Fitting a minibinder to nucleoside 2-deoxyribosyltransferase

The site on this nucleoside 2-deoxyribosyltransferase from Eubacteriales poses a mixed chemical problem. Its helical face sets small and nonpolar side chains among charged ones, with an acidic loop residue nearby. A binder must cover the greasy parts without stranding the charges. All structures and outcomes here come from prediction, not measurement, and real binding may differ.

Target sequence: MTTVYLAGAIDGQPADQVTCWRRKAALVLKENGFSVIDPTEGKDLTAFYDPRDIVETDLANVDRADIILLEMNTKGHAYIGTAIEMRRAWEQGKPVICWGTANRESYFLRYHATAMLETLDEAIGVIVNGNYPRDTGSQE

Starting binder: QKKKRLLVFIFAIYKDKDGEKDVYVDDFLLKDKNTSKKELEKIALKYAEKYLKDKKIKITGPLKVKPTIMEYEVN

Modelled complex:
């Protein structure tokens, strides 16, 4: 069963902006036979957590995933954790399917992303249909 | 052809001993697209009250809710 990790902005964002796209993505992906890892599931986003526990857990979950669905839709957000997760997945040869309108000019995003779509629905569609290049993280 | 549904997300906004909170409570598919904003907030409040009770959360001020809607397409 193919597992998708839901990477994107969390820190300093309204709870609905963090949660709603992830819940929708999880629902659609599970209906299409995918397993989903949502790093925000079961967490109080306003609570303090030990950074070591958060980072180690999230990176372990990236390691367990087969595909990264990566949100870049909030202009001005730093995406530090997202970028680290993206790099980890890329080094492992895992597809990084990006959606959103932020950071589209970034050399680092364009280098690491397997596909870059404008909308969540487009990105989910690419994953469900398997319509993305499989040769990531290496020189062609 | 394909049907569009409305997915409603419920967030509880309250203050407790640790400060201000804005937490995901639950979601559901909306059956009646003509449901008013006022009716949605009443439904959301019921969800949020159950959440606080189940989690044994003690609030120090009013409980507010934020229903958020996204389109959801079913094949």
């Amino acid at each position: 069963m193919t597992t998708v990790y839901l990477a994107g902005a969390i820190d300093g964002q309204p709870a609905d902006q963090v949660t709603c796209w992830r819940r929708k993505a999880a629902l659609v992906l599970k209906e299409n036979g995918f397993s989903v890892i949502d790093p925000t599931e079961g967490k109080d986003l306003t609570a303090f957590y030990d950074p070591r526990d958060i980072v180690e857990t999230d990176l372990a979950n990236v390691d367990r995933a087969d595909i990264i669905l990566l949100e870049m839709n909030t202009k001005g957000h730093a995406y530090i954790g997202t970028a680290i997760e993206m790099r980890r997945a890329w080094e492992q040869g895992k597809p990084v399917i990006c959606w959103g309108t932020a950071n589209r000019e970034s050399y680092f995003l364009r280098y690491h992303a397997t596909a870059m779509l404008e909308t969540l629905d487009e990105a989910i569609g690419v994953i469900v249909n398997g319509n993305y290049p499989r040769d990531t993280g290496s020189q062609e | 052809q394909k049907k569009k549904r409305l997915l409603v997300f419920i967030f509880a906004i309250y203050k407790d001993k640790d400060g201000e909170k804005d937490v995901y409570v639950d979601d559901f598919l909306l059956k009646d697209k003509n449901t008013s904003k006022k009716e949605l907030e009443k439904i959301a409040l019921k969800y949020a009250e159950k959440y606080l009770k189940d989690k044994k959360i003690k609030i120090t001020g009013p409980l507010k809710v934020k229903p958020t809607i996204m389109e959801y397409e079913v094949n």

The 75-residue binder presents three strands to the site. Each mutant is compared with the parent, the best design up to that point. Substitutions are always in the binder, and the residues they contact belong to the target.

1. Problem: Phe9 rests on target Cys20 and Arg23, Glu20 grazes Thr46, and Lys66 forms a salt bridge with Asp16. What follows from changing phenylalanine 9 to histidine, glutamate 20 to glutamine and lysine 66 to glycine? Solution: The calculation strongly disfavors the mutant and finds no reliable pose. Losing a nonpolar contact and a charge pair may explain this, and glycine also tends to weaken strands.

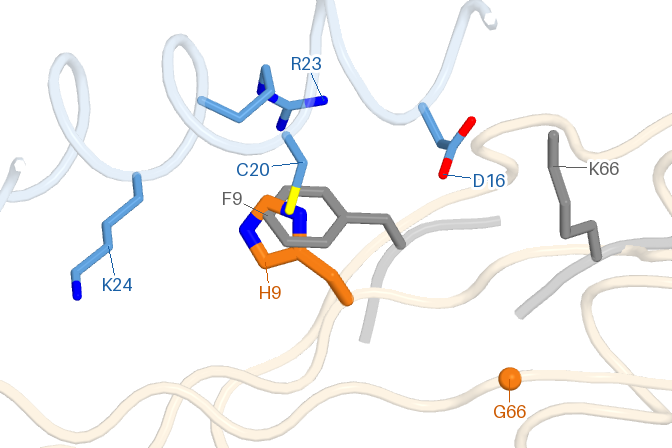
Phenylalanine 9 to histidine and lysine 66 to glycine near target Asp16, Cys20, Arg23 and Lys24, with old side chains gray, new ones orange and target residues blue. These views use one predicted model apiece and draw its polar contacts as dashes; the text goes by what most predictions agree on, which may be fewer bonds.

2. Problem: Phe9 touches target Cys20 and Arg23, while Leu6 and Val74 have no lasting contact. What about leucine 6 to aspartate, phenylalanine 9 to valine and valine 74 to threonine? Solution: Strongly favored, this mutant becomes the parent. Val9 keeps both contacts, Thr74 brushes Glu31, Asp6 makes none, and binder Leu7 now reaches Arg23. A compact, strand-loving valine may let the sheet settle better, though the credit cannot be divided.

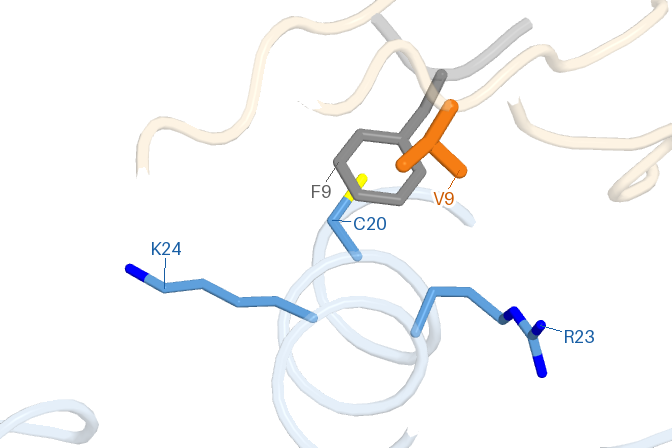
Phenylalanine 9 to valine beside target Cys20, Arg23 and Lys24.

3. Problem: Asp27 pairs with target Arg23, and Lys66 with Asp16. How do aspartate 27 to proline and lysine 66 to histidine fare? Solution: They are heavily disfavored, and the binder cannot be placed with confidence. Both salt bridges are probably lost, since histidine is mostly neutral and proline uncharged. Proline may also disrupt the strand.

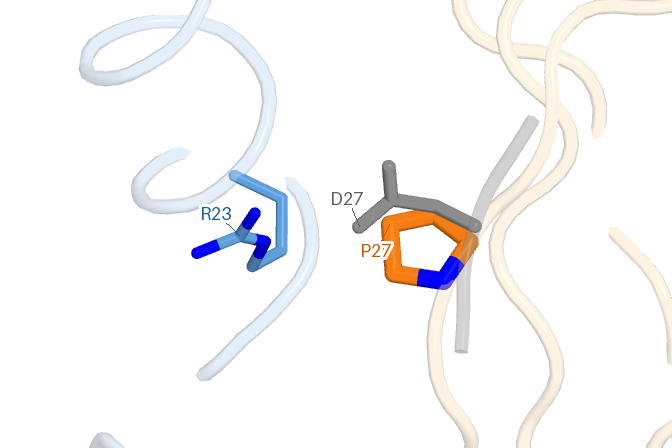
Aspartate 27 to proline, laid onto the parent's pose, near target Arg23.

4. Problem: Phe11 covers target Ala15, Asp16, Thr19 and Cys20, while Lys21 pairs with Asp44 and Asp27 with Arg23. What results from phenylalanine 11 to glutamate, lysine 21 to alanine and aspartate 27 to tyrosine? Solution: The calculation strongly disfavors the set, leaving the pose uncertain. Likely causes are the removed charge pairs and an acid, in place of a ring, close to acidic Asp16.

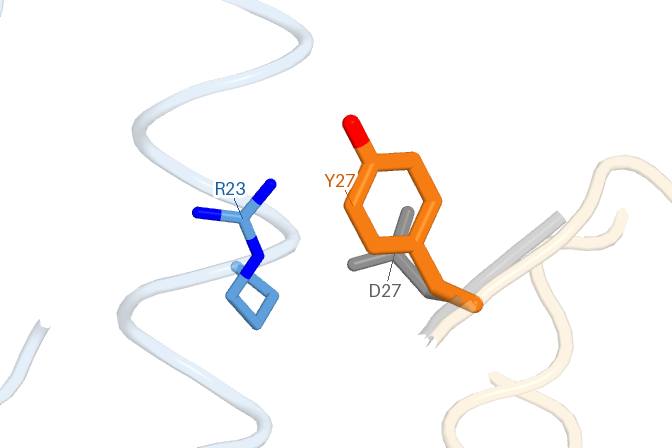
Aspartate 27 to tyrosine, overlaid on the parent's pose, near target Arg23.

5. Problem: Phe11 lies over the target patch from Ala15 to Cys20. Tyr72 touches Lys24, Leu27 and Val28 and hydrogen-bonds to Glu31. What is the effect of phenylalanine 11 to tyrosine with tyrosine 72 to phenylalanine? Solution: The exchange is disfavored. Both rings keep their packing, and Tyr11 adds hydrogen bonds to Thr19 and the Cys20 backbone. However, the bond to Glu31 goes, as does binder Glu71's backbone bond to Lys24. The new bonds may not repay those losses and the cost of stripping water from a hydroxyl.

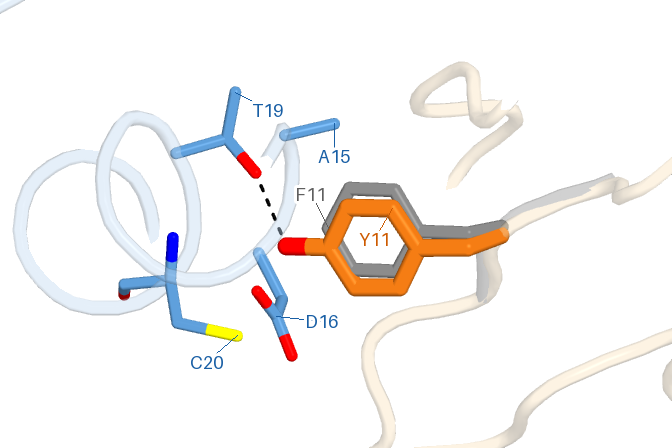
Phenylalanine 11 to tyrosine against target Ala15, Asp16, Thr19 and Cys20.

6. Problem: Asp27 forms a salt bridge with target Arg23, and Glu71 makes a backbone hydrogen bond to Lys24. How does the design respond to aspartate 27 to serine and glutamate 71 to tyrosine? Solution: It is sharply disfavored, with no trustworthy pose. Serine cannot balance the arginine's charge, which may contribute. Tyrosine could in principle keep a backbone bond, so its role is unclear.

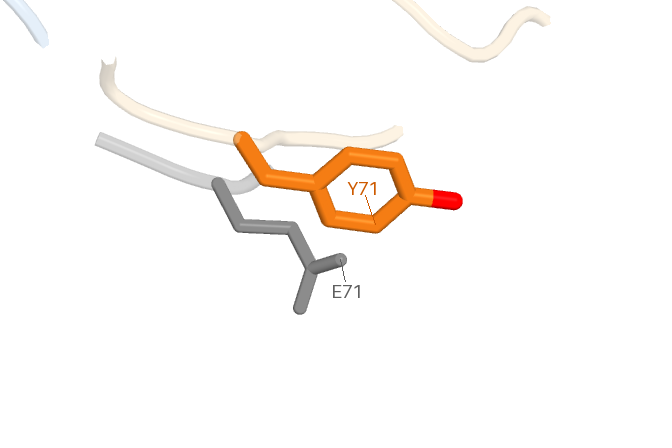
Glutamate 71 to tyrosine, with no target residue close enough to be drawn.

7. Problem: The rings of Phe11 and Tyr72 cover the target around Cys20 and Val28, respectively. What comes of phenylalanine 11 to asparagine and tyrosine 72 to glutamine? Solution: The calculation strongly disfavors the pair. Asn11 touches only Asp16, and Gln72 only Lys24, with no bond to Glu31. These smaller, polar amides apparently leave nonpolar surface uncovered at both ends of the site.

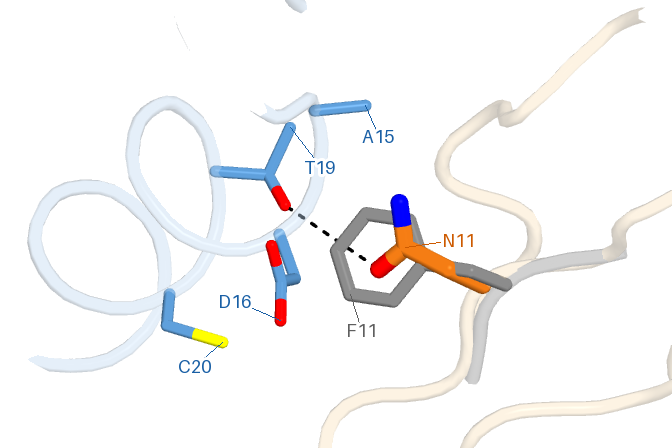
Phenylalanine 11 to asparagine beside target Ala15, Asp16, Thr19 and Cys20.

8. Problem: Leu7 contacts target Arg23, Lys24 and Leu27. Tyr24 lies against Thr19 and Arg23, hydrogen-bonding to the latter. Where do leucine 7 to isoleucine and tyrosine 24 to phenylalanine lead? Solution: The mutant is strongly disfavored. Ile7 loses Arg23, and Phe24 keeps its packing but lacks the hydrogen bond, while binder Asp27 gains packing on Arg23. The fit around this arginine seems sensitive to small differences in branching or polarity.

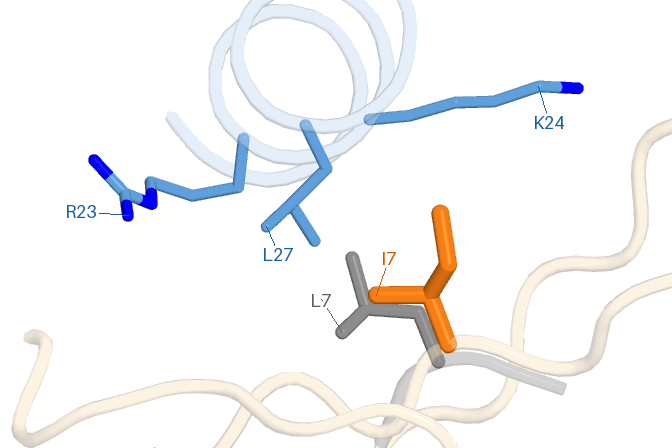
Leucine 7 to isoleucine near target Arg23, Lys24 and Leu27.

9. Problem: Glu20 skims target Thr46, and Asp22 skims Ala15 and Thr46. What do glutamate 20 to aspartate and aspartate 22 to serine do? Solution: The calculation weighs heavily against them. Asp20 has no stable contact, Ser22 only grazes Ala15, and binder Lys66 stops packing on Asp16. Such modest changes hardly explain so large a drop.

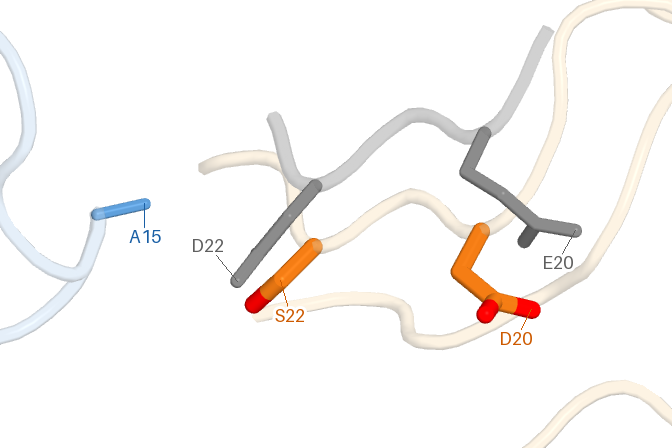
Aspartate 22 to serine and glutamate 20 to aspartate, with target Ala15.

10. Problem: Asp27 pairs with target Arg23, while loop residue Lys33 has no regular partner. What is the verdict on aspartate 27 to glutamate and lysine 33 to proline? Solution: The mutant is favored and becomes the parent. Glu27 keeps the salt bridge and also packs on Arg23, plausibly thanks to its extra methylene. Pro33 stays off the target but may stiffen its loop. The gain comes despite losing the Arg5 salt bridge to target Glu31, Leu7's contact with Lys24 and Tyr24's hydrogen bond to Arg23.

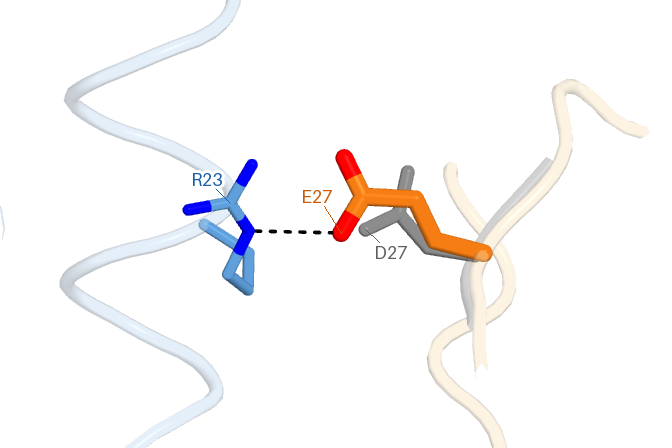
Aspartate 27 to glutamate beside target Arg23.

11. Problem: Phe11 covers the target patch around Cys20, Tyr24 touches Thr19 and Arg23, and Tyr72 touches Lys24, Leu27 and Val28. What happens with phenylalanine 11 to tyrosine, tyrosine 24 to methionine and tyrosine 72 to leucine? Solution: This combination is disfavored. Tyr11 hydrogen-bonds to Thr19, but neither it nor Met24 packs there, and Leu72 misses Val28. Reduced coverage probably outweighs the new bond and binder Arg5's restored salt bridge to Glu31.

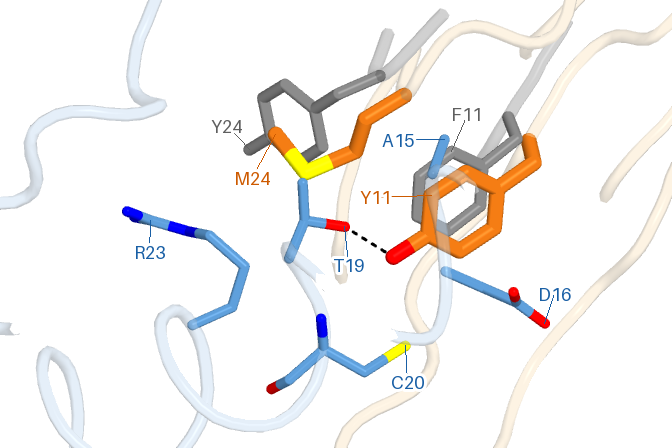
Phenylalanine 11 to tyrosine and tyrosine 24 to methionine near target Ala15, Asp16, Thr19, Cys20 and Arg23.

12. Problem: Glu27 both packs and pairs with target Arg23, and terminal Asn75 brushes Asn32. How do glutamate 27 to aspartate and asparagine 75 to threonine compare? Solution: The calculation disfavors them. Asp27 retains only the salt bridge and Thr75 has no persistent contact, although binder Leu7 regains Lys24. Together with mutant 10, this suggests the longer acid suits Arg23, though neither mutant tests it alone.

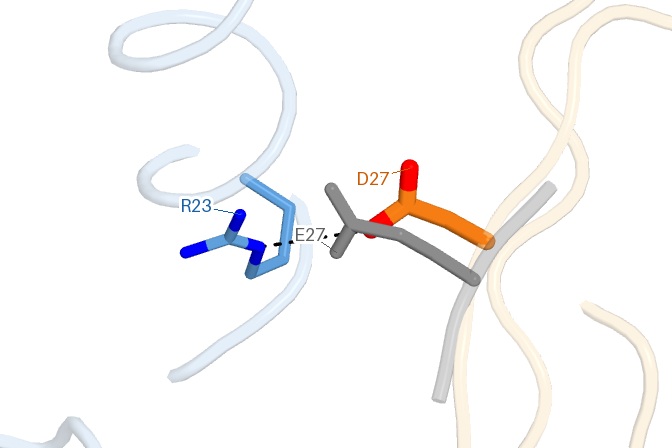
Glutamate 27 to aspartate beside target Arg23.

13. Problem: Thr68 sits against target Cys20. What does threonine 68 to valine do on its own? Solution: Favored by the calculation, it gives the next parent. Val68 keeps the Cys20 contact, while binder Tyr72 leaves Lys24. Valine has nearly threonine's shape with a methyl replacing the hydroxyl, which probably better suits the largely nonpolar cysteine.

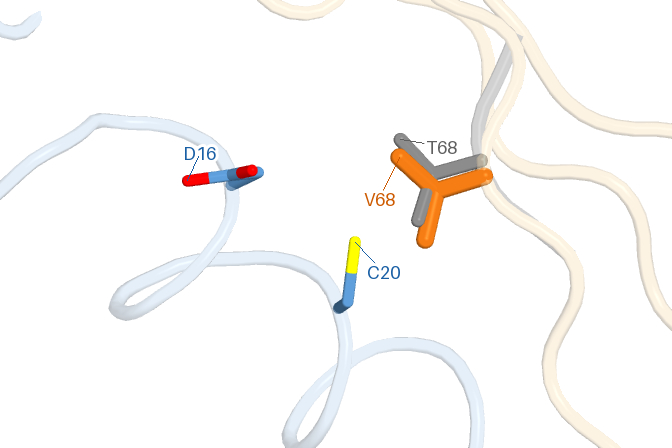
Threonine 68 to valine near target Asp16 and Cys20.

14. Problem: Val9 touches target Cys20 and Arg23, whereas Ile13 and Ser36 have no consistent contacts. What follows from valine 9 to leucine, isoleucine 13 to threonine and serine 36 to threonine? Solution: The mutant is strongly disfavored. Leu9 keeps both partners, and neither threonine gains one. Binder Asp22 gains a hydrogen bond to the Ala15 backbone and Tyr72 regains Lys24, but Leu7 stops packing on Arg23, and Lys66 on Asp16. Leucine may shift the sheet, or Thr13 may weaken the fold.

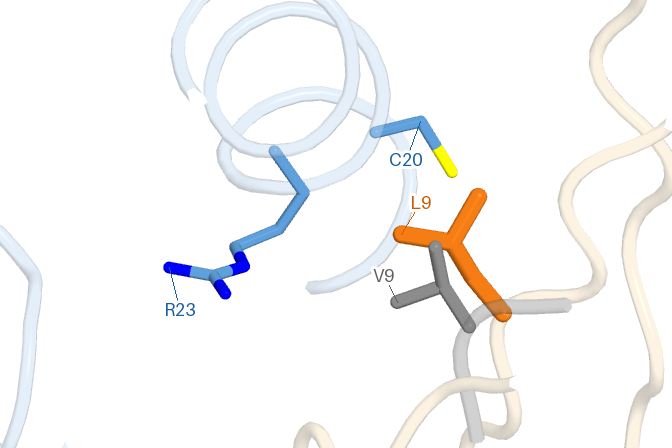
Valine 9 to leucine against target Cys20 and Arg23.

15. Problem: Asp22 rests on target Ala15, and Val23 lies at the fringe of Asp44. How are aspartate 22 to arginine and valine 23 to aspartate received? Solution: The calculation strongly disfavors them and yields no dependable pose. Arginine may crowd Ala15, while the new aspartate could repel Asp44 and destabilize its own strand.

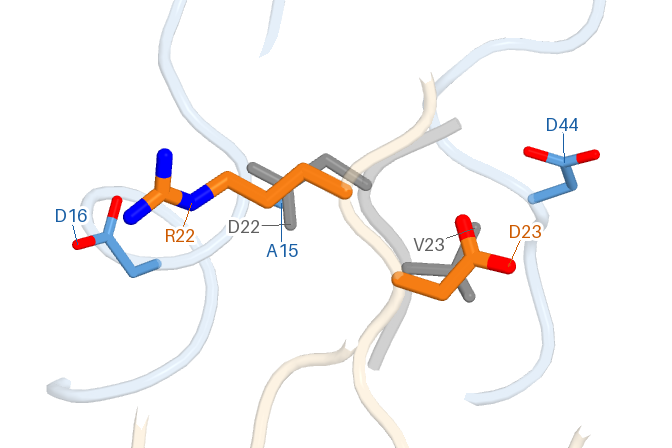
Aspartate 22 to arginine and valine 23 to aspartate near target Ala15, Asp16 and Asp44.

16. Problem: Val9 contacts target Cys20 and Arg23, Lys21 bonds with Asp44 and Thr46, and Glu71 makes its backbone bond to Lys24. What results from valine 9 to leucine, lysine 21 to leucine and glutamate 71 to glutamine? Solution: Heavily disfavored, the mutant has no well-defined pose. Leu21 cannot make lysine's polar links to the target loop, a plausible cause, though the other substitutions may share responsibility.

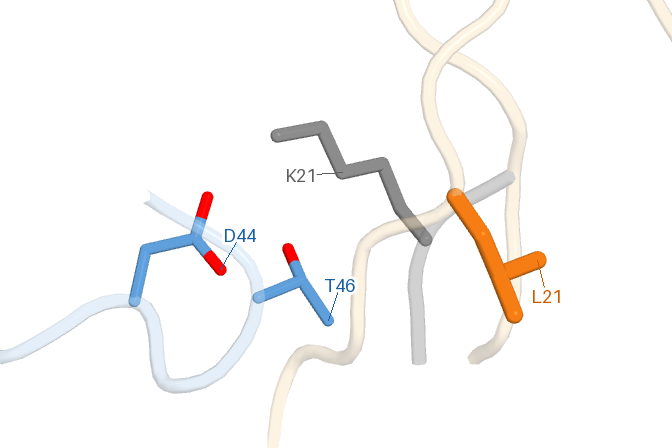
Lysine 21 to leucine, laid onto the parent's pose, near target Asp44 and Thr46.

17. Problem: Glu71 meets target Lys24 through a backbone hydrogen bond. What does glutamate 71 to leucine do alone? Solution: It is strongly disfavored by the calculation. The backbone bond survives, and the only contact lost is binder Lys21's hydrogen bond to Thr46. The contacts offer little explanation for a penalty this large.

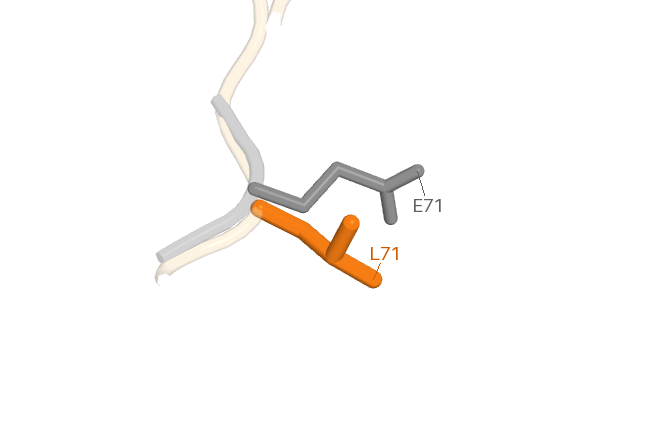
Glutamate 71 to leucine, with no target residue near enough to be shown.

Mutant 13 is the best design overall, strongly favored over the start and with a confidently predicted interface. It carries Asp6, Val9, Glu27, Pro33, Val68 and Thr74.

Final binder: QKKKRDLVVIFAIYKDKDGEKDVYVDEFLLKDPNTSKKELEKIALKYAEKYLKDKKIKITGPLKVKPVIMEYETN

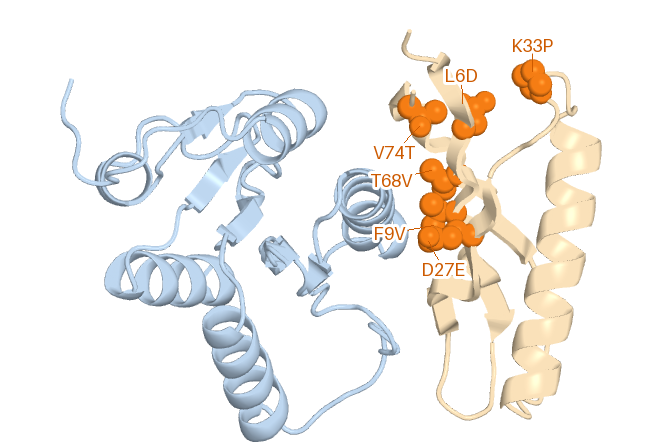
The whole final complex, with the target pale blue, the binder pale orange and side chains that differ from the start as orange spheres.

For this target, the predictions favor nonpolar cover around its Cys20, supplied by binder Val9, Phe11, Val68 and Met70. Of these, only Val68 was tested alone. They also favor Leu7 and Tyr72 over target Leu27, with the ring reaching Val28, and Tyr24 against Thr19 and Arg23. Complementary polar groups border this core: binder Glu27 pairs with target Arg23, Lys66 with Asp16, Lys21 with Asp44 and Thr46, and Thr74 with Glu31.

The predictions argue against polar replacements for Phe11, giving up the rings at 24 and 72, leucine at 9, removing the paired charges, and disturbing the strand around binder Asp22, although these lessons come from combined substitutions. They also favor keeping Glu71, even though its contact with target Lys24 runs through the backbone.